# Side-chain replacements in a nanobody against HdeA

The target is the acid stress chaperone HdeA from Rhodospirillales.

Target sequence: MSKSIVTRLAAAALVTGSVLGTAGLAAAQDMNAMYSQYHQAIRAAEVCRDMKLDPATWSKVSTYIDQKINYEIPAGQRLTLIEAAKTDTRVLVEKKGCDSEDVGALLGLYDSELASL

Starting nanobody, numbered sequentially along the chain: QVQLVESGGGSVQPGESLRLSCQASGRIFDKLAMAWYRQAPGKQRELVARITSRGYLQYGDSAWGRFTISRDNTRNTVYLQMTSLNVEDTAVYYCNGALYINGSPGPVKSYWGRGTQVTVSS

In silico complex, binder last:
Amino acid sequence: MSKSIVTRLAAAALVTGSVLGTAGLAAAQDMNAMYSQYHQAIRAAEVCRDMKLDPATWSKVSTYIDQKINYEIPAGQRLTLIEAAKTDTRVLVEKKGCDSEDVGALLGLYDSELASL
Amino acid sequence: QVQLVESGGGSVQPGESLRLSCQASGRIFDKLAMAWYRQAPGKQRELVARITSRGYLQYGDSAWGRFTISRDNTRNTVYLQMTSLNVEDTAVYYCNGALYINGSPGPVKSYWGRGTQVTVSS
């Protein structure tokens, strides 16, 4: 019944085109997926580790993520992606738990890239 | 220091409901992630349900769909509402409180109650 975040993201079609337009589309999809995954990682840490980023830490994390996506996602789309990431991660944790492989991958991303900022 | 006292355990028949309570002493209850664990004879302790200080939920496989965890910060109390109980739910149920600091991978402090017995038999 439930779907993992990994399964949802893996539904994206593989595009092997060498044309300019195809490369641009694939890059935009990669940026949205990357943005979502970072916010899923943050929410997993907040839920599993009972934390809330203070405003200063949030600013550092937000800047880091924006740099990773080259500031290419418009503000309205970022809000949509953040809200979906929060919801999807909360549901994932409620159903599979913080010790699951899927949630563990998100916590690993948080630990490796975001926790030290 | 925090003390946790469970209550509400007892003997019930399959299909019945039971509500466990756990009251915490001290001033830091609202900063604790609270949880219920259980341990049946000969088995390892397992997570039943968890609720963070901010209200986020996590359920173990055995509890999903049948049990509900909630908390009342004004009473320093966490609850476990159990429905549709079956004999596999027979166990000692333990209240747990965990304090995290700055997203630490594990809690910096962990508190446990002495447990309350739940027995489901026909």

Every structure and binding outcome here is a computed prediction, and none comes from an experiment.

Trial 1. The starting design is the first incumbent, the best so far and the basis for comparison. Its Ala33, in CDR1, packs against Asp50 in a target loop. What does the replacement Ala33Asn do?

Prediction: The variant is disfavored by the calculation. It has no reliable pose, so its contacts are unknown. The space beside Asp50 may be too tight for a larger, polar side chain.

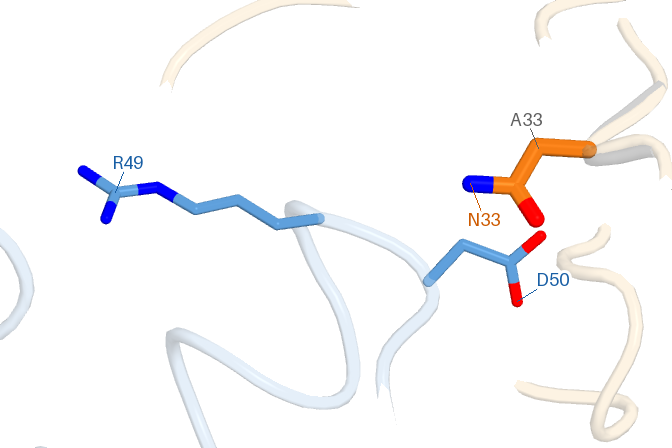
Ala33Asn is laid onto the incumbent's pose near target Arg49 and Asp50, with the old side chain gray, the new one orange and target residues blue. Each close-up shows one of several predicted models, with close polar atoms joined by dashes; only those that persist from model to model count as bonds in the text.

Trial 2. The binder's Arg50, in CDR2, hydrogen-bonds to the backbone of target Val47 and Cys48 and packs against Cys48. How does Arg50Thr compare?

Prediction: A weaker binder is expected, and no dependable pose emerges. Arginine's long side chain can donate hydrogen bonds to backbone carbonyls near the end of a helix. Threonine is probably too short to reach them.

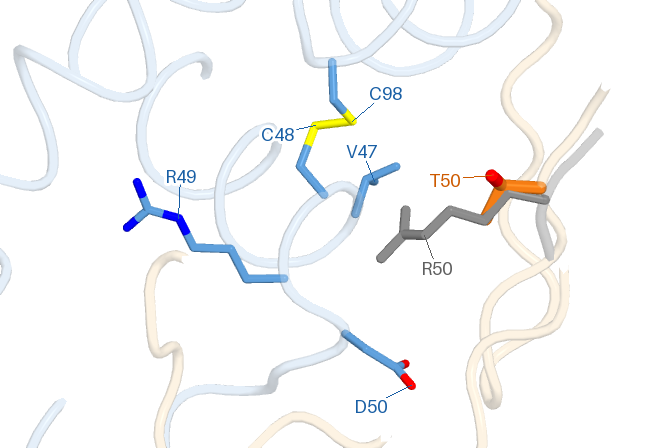
Arg50Thr is shown with target Val47, Cys48, Arg49, Asp50 and Cys98.

Trial 3. In CDR2, Thr52 rests against target Asp50, and Tyr59 makes a backbone-to-backbone hydrogen bond with target Glu94. What follows from Thr52Arg and Tyr59Ala together?

Prediction: The calculation strongly disfavors the pair and finds no convincing placement. Arginine could crowd the space by Asp50, while alanine removes a ring that may support the binder's backbone. Neither replacement can be blamed individually.

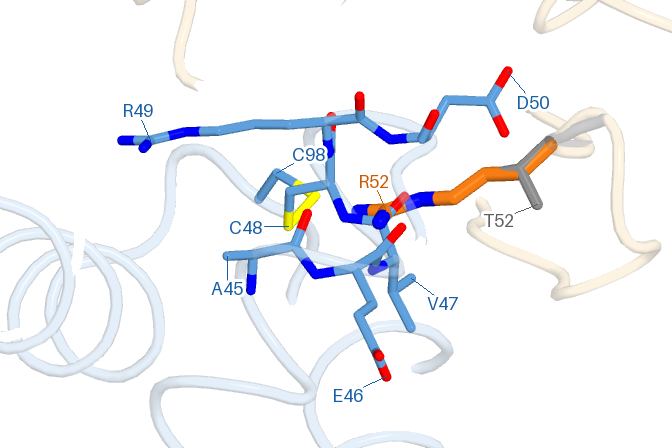
Thr52Arg is laid onto the incumbent's pose beside target residues Ala45 through Asp50 and Cys98.

Trial 4. Ser53, in CDR2, hydrogen-bonds to target Asp50 through both its backbone and its side chain. What is the effect of Ser53Asp?

Prediction: This variant is expected to bind more weakly, and its pose is uncertain. The likely cost is exchanging a hydroxyl donor for a negative charge next to the target's own carboxylate.

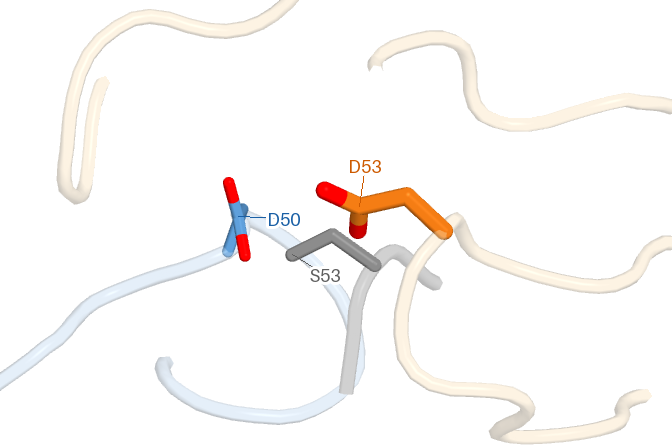
Ser53Asp is shown with target Asp50.

Trial 5. Gly103, in CDR3, only grazes target Arg49 and Met51. How does the design respond to Gly103Val?

Prediction: Valine is disfavored, with no trustworthy pose. Such light contacts do not explain the result. Glycine allows backbone angles that a branched residue resists, so the shape of the loop may be involved.

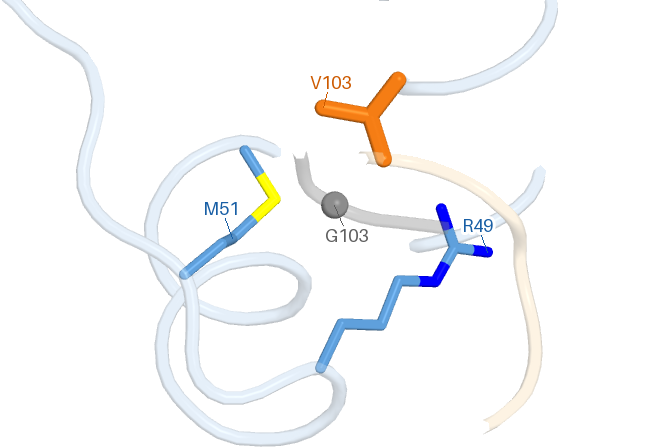
Gly103Val is shown near target Arg49 and Met51.

Trial 6. Arg54, in CDR2, packs against target Lys52, placing two positive charges close together. What does Arg54Gln change?

Prediction: The calculation favors it, and it becomes the incumbent. Gln54 still packs against Lys52 and adds a hydrogen bond to the backbone of target Met51, while the binder's Tyr56 gains contact with target Glu46. Elsewhere the binder's Leu57 and Tyr59 lose their packing and hydrogen bond, respectively, with target Glu94, and its Gln58 loosens from target Gly97. Relief of repulsion and the new bond plausibly outweigh these losses.

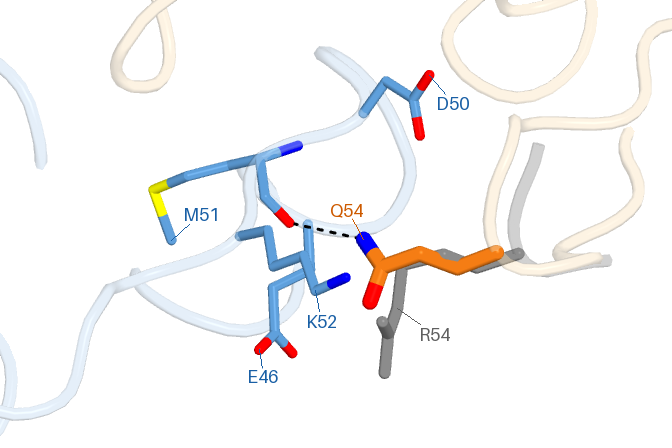
Arg54Gln is shown with target Glu46, Asp50, Met51 and Lys52.

Trial 7. In the incumbent, which now carries Gln54, the backbone of Gly103 hydrogen-bonds to target Arg49. How does Gly103Leu fare?

Prediction: A much weaker binder is expected, with no credible pose. Leucine lacks valine's branch next to the backbone, so branching there cannot be the whole explanation. Added bulk or lost flexibility would fit both results.

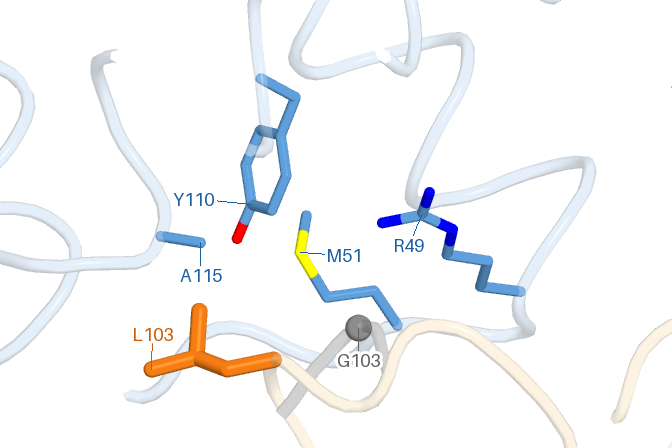
Gly103Leu is shown with target Arg49, Met51, Tyr110 and Ala115.

Trial 8. Tyr100, in CDR3, packs against target Arg49 and Asp50. What happens with Tyr100Arg?

Prediction: The replacement is heavily disfavored and yields no settled pose. Arginine could in principle pair with Asp50, but it gives up the aromatic ring and brings a positive charge toward Arg49. Either might account for the result.

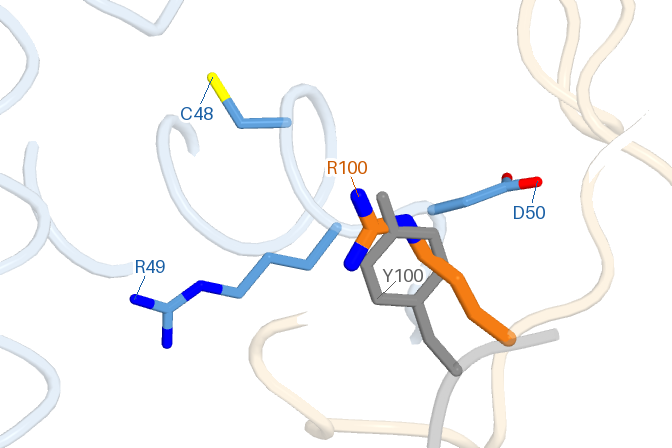
Tyr100Arg is shown beside target Cys48, Arg49 and Asp50.

Trial 9. The binder's Thr52 lies against target Asp50. What comes of Thr52Val, which puts a methyl group in place of the hydroxyl?

Prediction: The variant is expected to be a far weaker binder, and it cannot be placed reliably. Since the two residues are nearly the same shape, the hydroxyl probably matters, perhaps by suiting the polar surroundings or steadying CDR2. Its packing contact alone does not explain so large an effect.

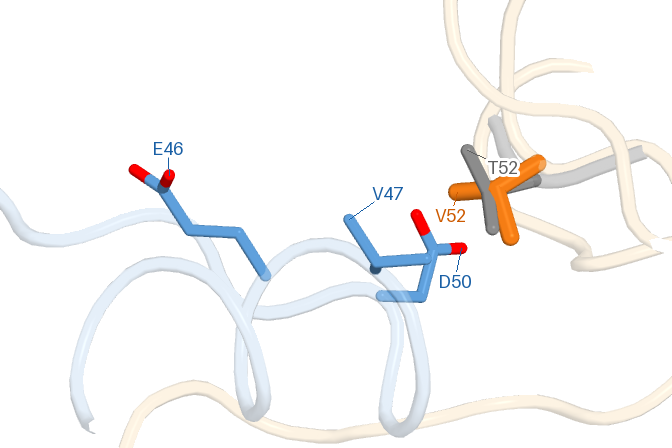
Thr52Val is laid onto the incumbent's pose near target Glu46, Val47 and Asp50.

Trial 10. The binder's Gly103 has its backbone hydrogen bond to target Arg49. Where does Gly103Tyr leave the design?

Prediction: Tyrosine is disfavored by the calculation. It hydrogen-bonds to target Thr57 and packs against Thr57 and Ala115, and the binder's Asn102 gains a bond to the backbone of target Lys52. However, the binder's positions 103 and 105 both lose their hold on Arg49. A side chain here seems to rearrange CDR3 at a cost that new contacts do not repay.

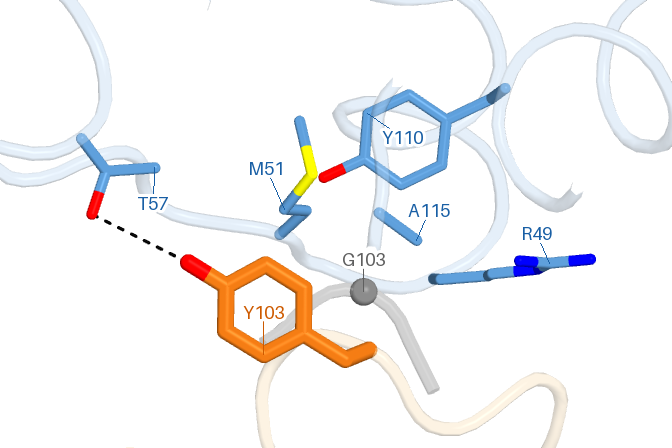
Gly103Tyr is shown with target Arg49, Met51, Thr57, Tyr110 and Ala115.

Trial 11. Pro105, in CDR3, packs against target Arg49. What does Pro105Asn do to predicted binding?

Prediction: It is expected to weaken. Asn105 only brushes Arg49, and two hydrogen bonds disappear: binder Gln54 to the target's Met51 backbone, and binder Gly103 to target Arg49. The short, polar side chain apparently gives up proline's packing and supplies nothing in return.

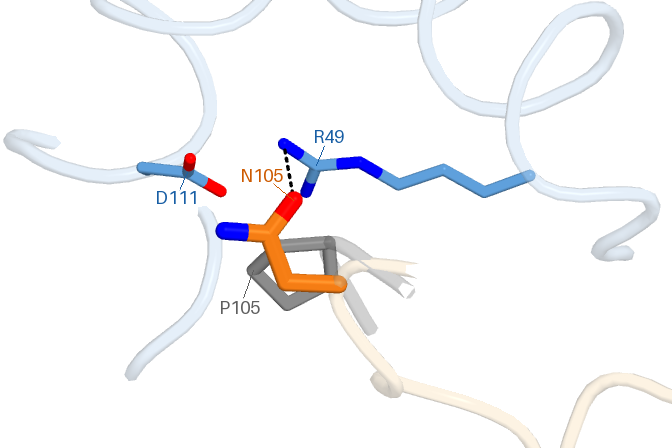
Pro105Asn is shown near target Arg49 and Asp111.

Trial 12. The ring of the binder's Tyr100 lies against target Arg49 and Asp50. What is the result of Tyr100Ser?

Prediction: The calculation strongly disfavors serine and offers no dependable pose. Serine keeps a hydroxyl and adds no charge, which suggests that the missing ring is the main loss.

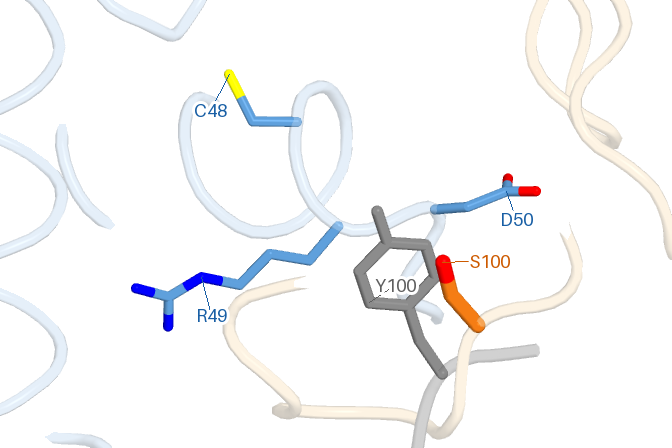
Tyr100Ser is shown beside target Cys48, Arg49 and Asp50.

Trial 13. With the binder's Tyr100 still packed against target Arg49 and Asp50, how does Tyr100Glu compare?

Prediction: Much weaker binding is expected, and the pose is unresolved. Glutamate might attract Arg49 but would repel Asp50. Positive, negative and small neutral replacements all fare poorly here, pointing to a need for tyrosine's broad, flat surface.

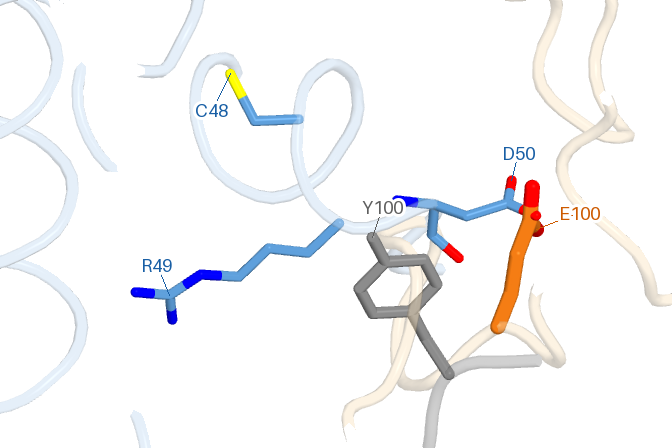
Tyr100Glu is laid onto the incumbent's pose beside target Cys48, Arg49 and Asp50.

Trial 14. Gln58, in CDR2, makes only glancing contact with target Gly97 and Cys98, and Ile101, in CDR3, has no consistent target contact. What do Gln58Glu and Ile101Arg do together?

Prediction: The pair is favored, and both replacements pass into the new incumbent. Glu58 packs against target Val93, Gly97 and Cys98 and hydrogen-bonds to the Cys98 backbone. The binder's Leu57 and Tyr59 recover their contacts with target Glu94, and framework Trp64 gains packing against target Lys95. Arg101 has no consistent partner. The contacts suggest that this edge of the interface is better seated, but neither replacement is tested alone, so the credit cannot be divided.

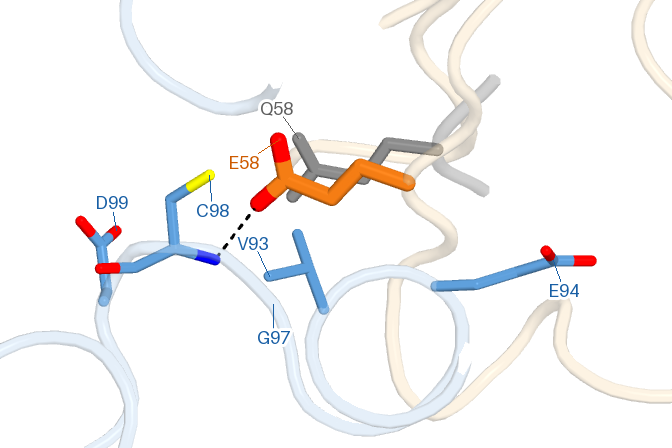
Gln58Glu is shown with target Val93, Glu94, Gly97, Cys98 and Asp99.

Trial 15. The binder's Pro105 still rests against target Arg49. What is the effect of Pro105Lys?

Prediction: A stronger binder is expected, and it takes over as incumbent. Lys105 packs against Arg49 and target Asp111, forming a salt bridge with the latter. The binder's Asn102 gains a hydrogen bond to the target's Lys52 backbone, while its Gly103 loses the bond to Arg49 and its Trp64 leaves target Glu94. Unlike asparagine, lysine appears long enough to preserve the packing and reach a complementary charge.

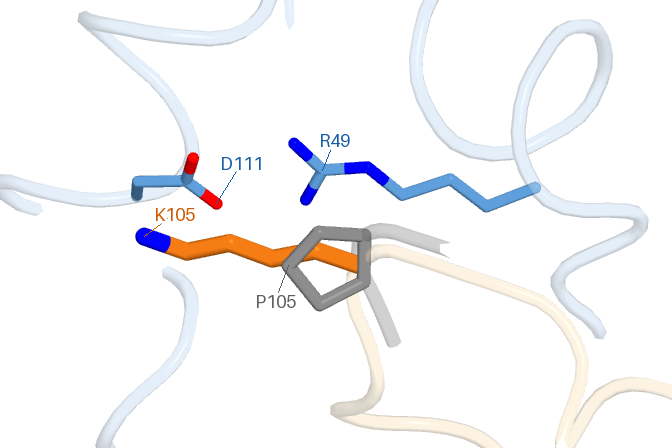
Pro105Lys is shown with target Arg49 and Asp111.

Trial 16. In CDR2, Thr52 now packs against target Val47 and Asp50, and Leu57 against target Glu94. How do Thr52Arg and Leu57Val fare in combination?

Prediction: They are strongly disfavored. Arg52 packs against target Cys48 and hydrogen-bonds to its backbone. Val57 keeps the contact with Glu94, and the binder's Trp64 regains its own. However, the binder's Arg50 loses its bonds to the target's Val47 and Cys48 backbone, and its Ala33 leaves Asp50. The new arginine may displace Arg50, although a contribution from Val57 cannot be excluded.

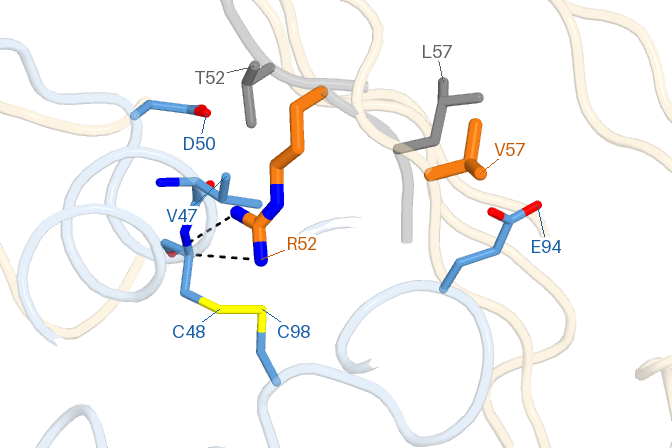
Thr52Arg and Leu57Val are shown with target Val47, Cys48, Asp50, Glu94 and Cys98.

Trial 17. The binder's Ser53 hydrogen-bonds to target Asp50 and Lys52. Its Asn102, in CDR3, packs against Lys52 and bonds to that residue's backbone. What follows from Ser53Arg with Asn102Tyr?

Prediction: The calculation rates the variant about level with the incumbent, which stays. Arg53 retains hydrogen bonding to Asp50 and adds packing and a salt bridge with it. Tyr102 packs against target Leu53 and hydrogen-bonds to target Thr57. Both positions give up Lys52, as does the packing of binder Gln54. The binder's Thr52 also leaves target Val47, while its Trp64 returns to target Glu94. Gains and losses may cancel, but the separate effects are unknown.

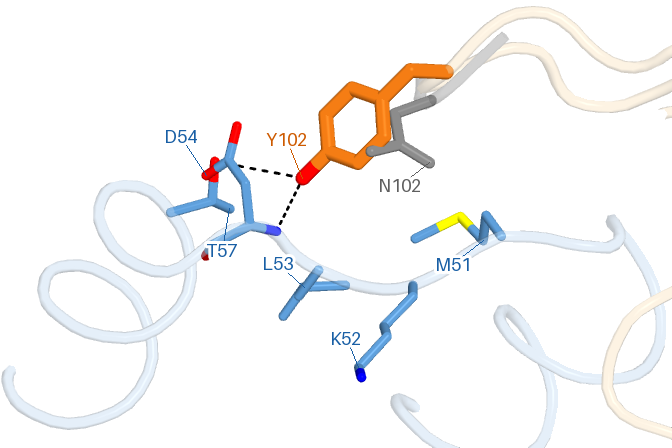
Asn102Tyr is shown with target Met51, Lys52, Leu53, Asp54 and Thr57.

The best design overall comes from trial 15 and carries Arg54Gln, Gln58Glu, Ile101Arg and Pro105Lys. It is expected to be a much stronger binder than the start, although its modelled interface is only moderately certain.

Final sequence: QVQLVESGGGSVQPGESLRLSCQASGRIFDKLAMAWYRQAPGKQRELVARITSQGYLEYGDSAWGRFTISRDNTRNTVYLQMTSLNVEDTAVYYCNGALYRNGSKGPVKSYWGRGTQVTVSS

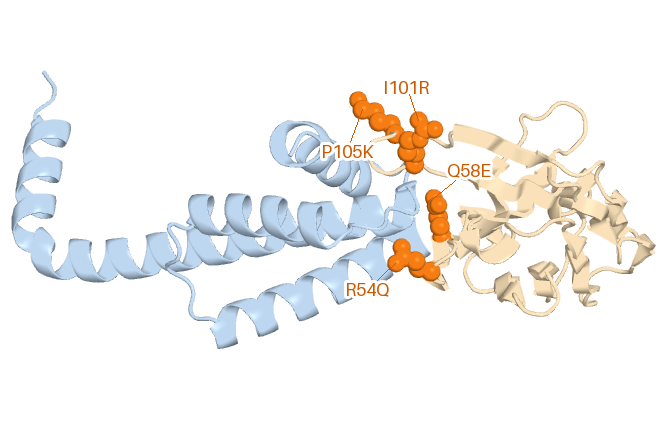
The final complex is shown with the target pale blue, the binder pale orange and the side chains that differ from the start as orange spheres.

Against this target, the predictions favor a close, largely polar fit around HdeA's Val47 through Lys52. On the binder, that means a small Ala33, a long Arg50 reaching the target backbone, the hydroxyl-bearing Thr52, a hydrogen-bond donor such as Ser53, and the ring of Tyr100 across target Arg49 and Asp50. Neutral glutamine at binder position 54 is preferred to arginine beside target Lys52, and a long, positive side chain at 105 can reach target Asp111.

The binder's Tyr56 lies against target Arg43, Val47 and Arg90, while Leu57, Glu58, Tyr59 and Trp64 cover the patch from target Val93 to Cys98. Side-chain needs there are less certain, because none is changed alone, and Glu58 is favored only in company with Arg101.

The predictions argue against like charges facing target Asp50 or Lys52, shortening binder Arg50, enlarging Ala33, replacing Thr52 or Tyr100, a short polar residue at 105, and bulk in place of Gly103.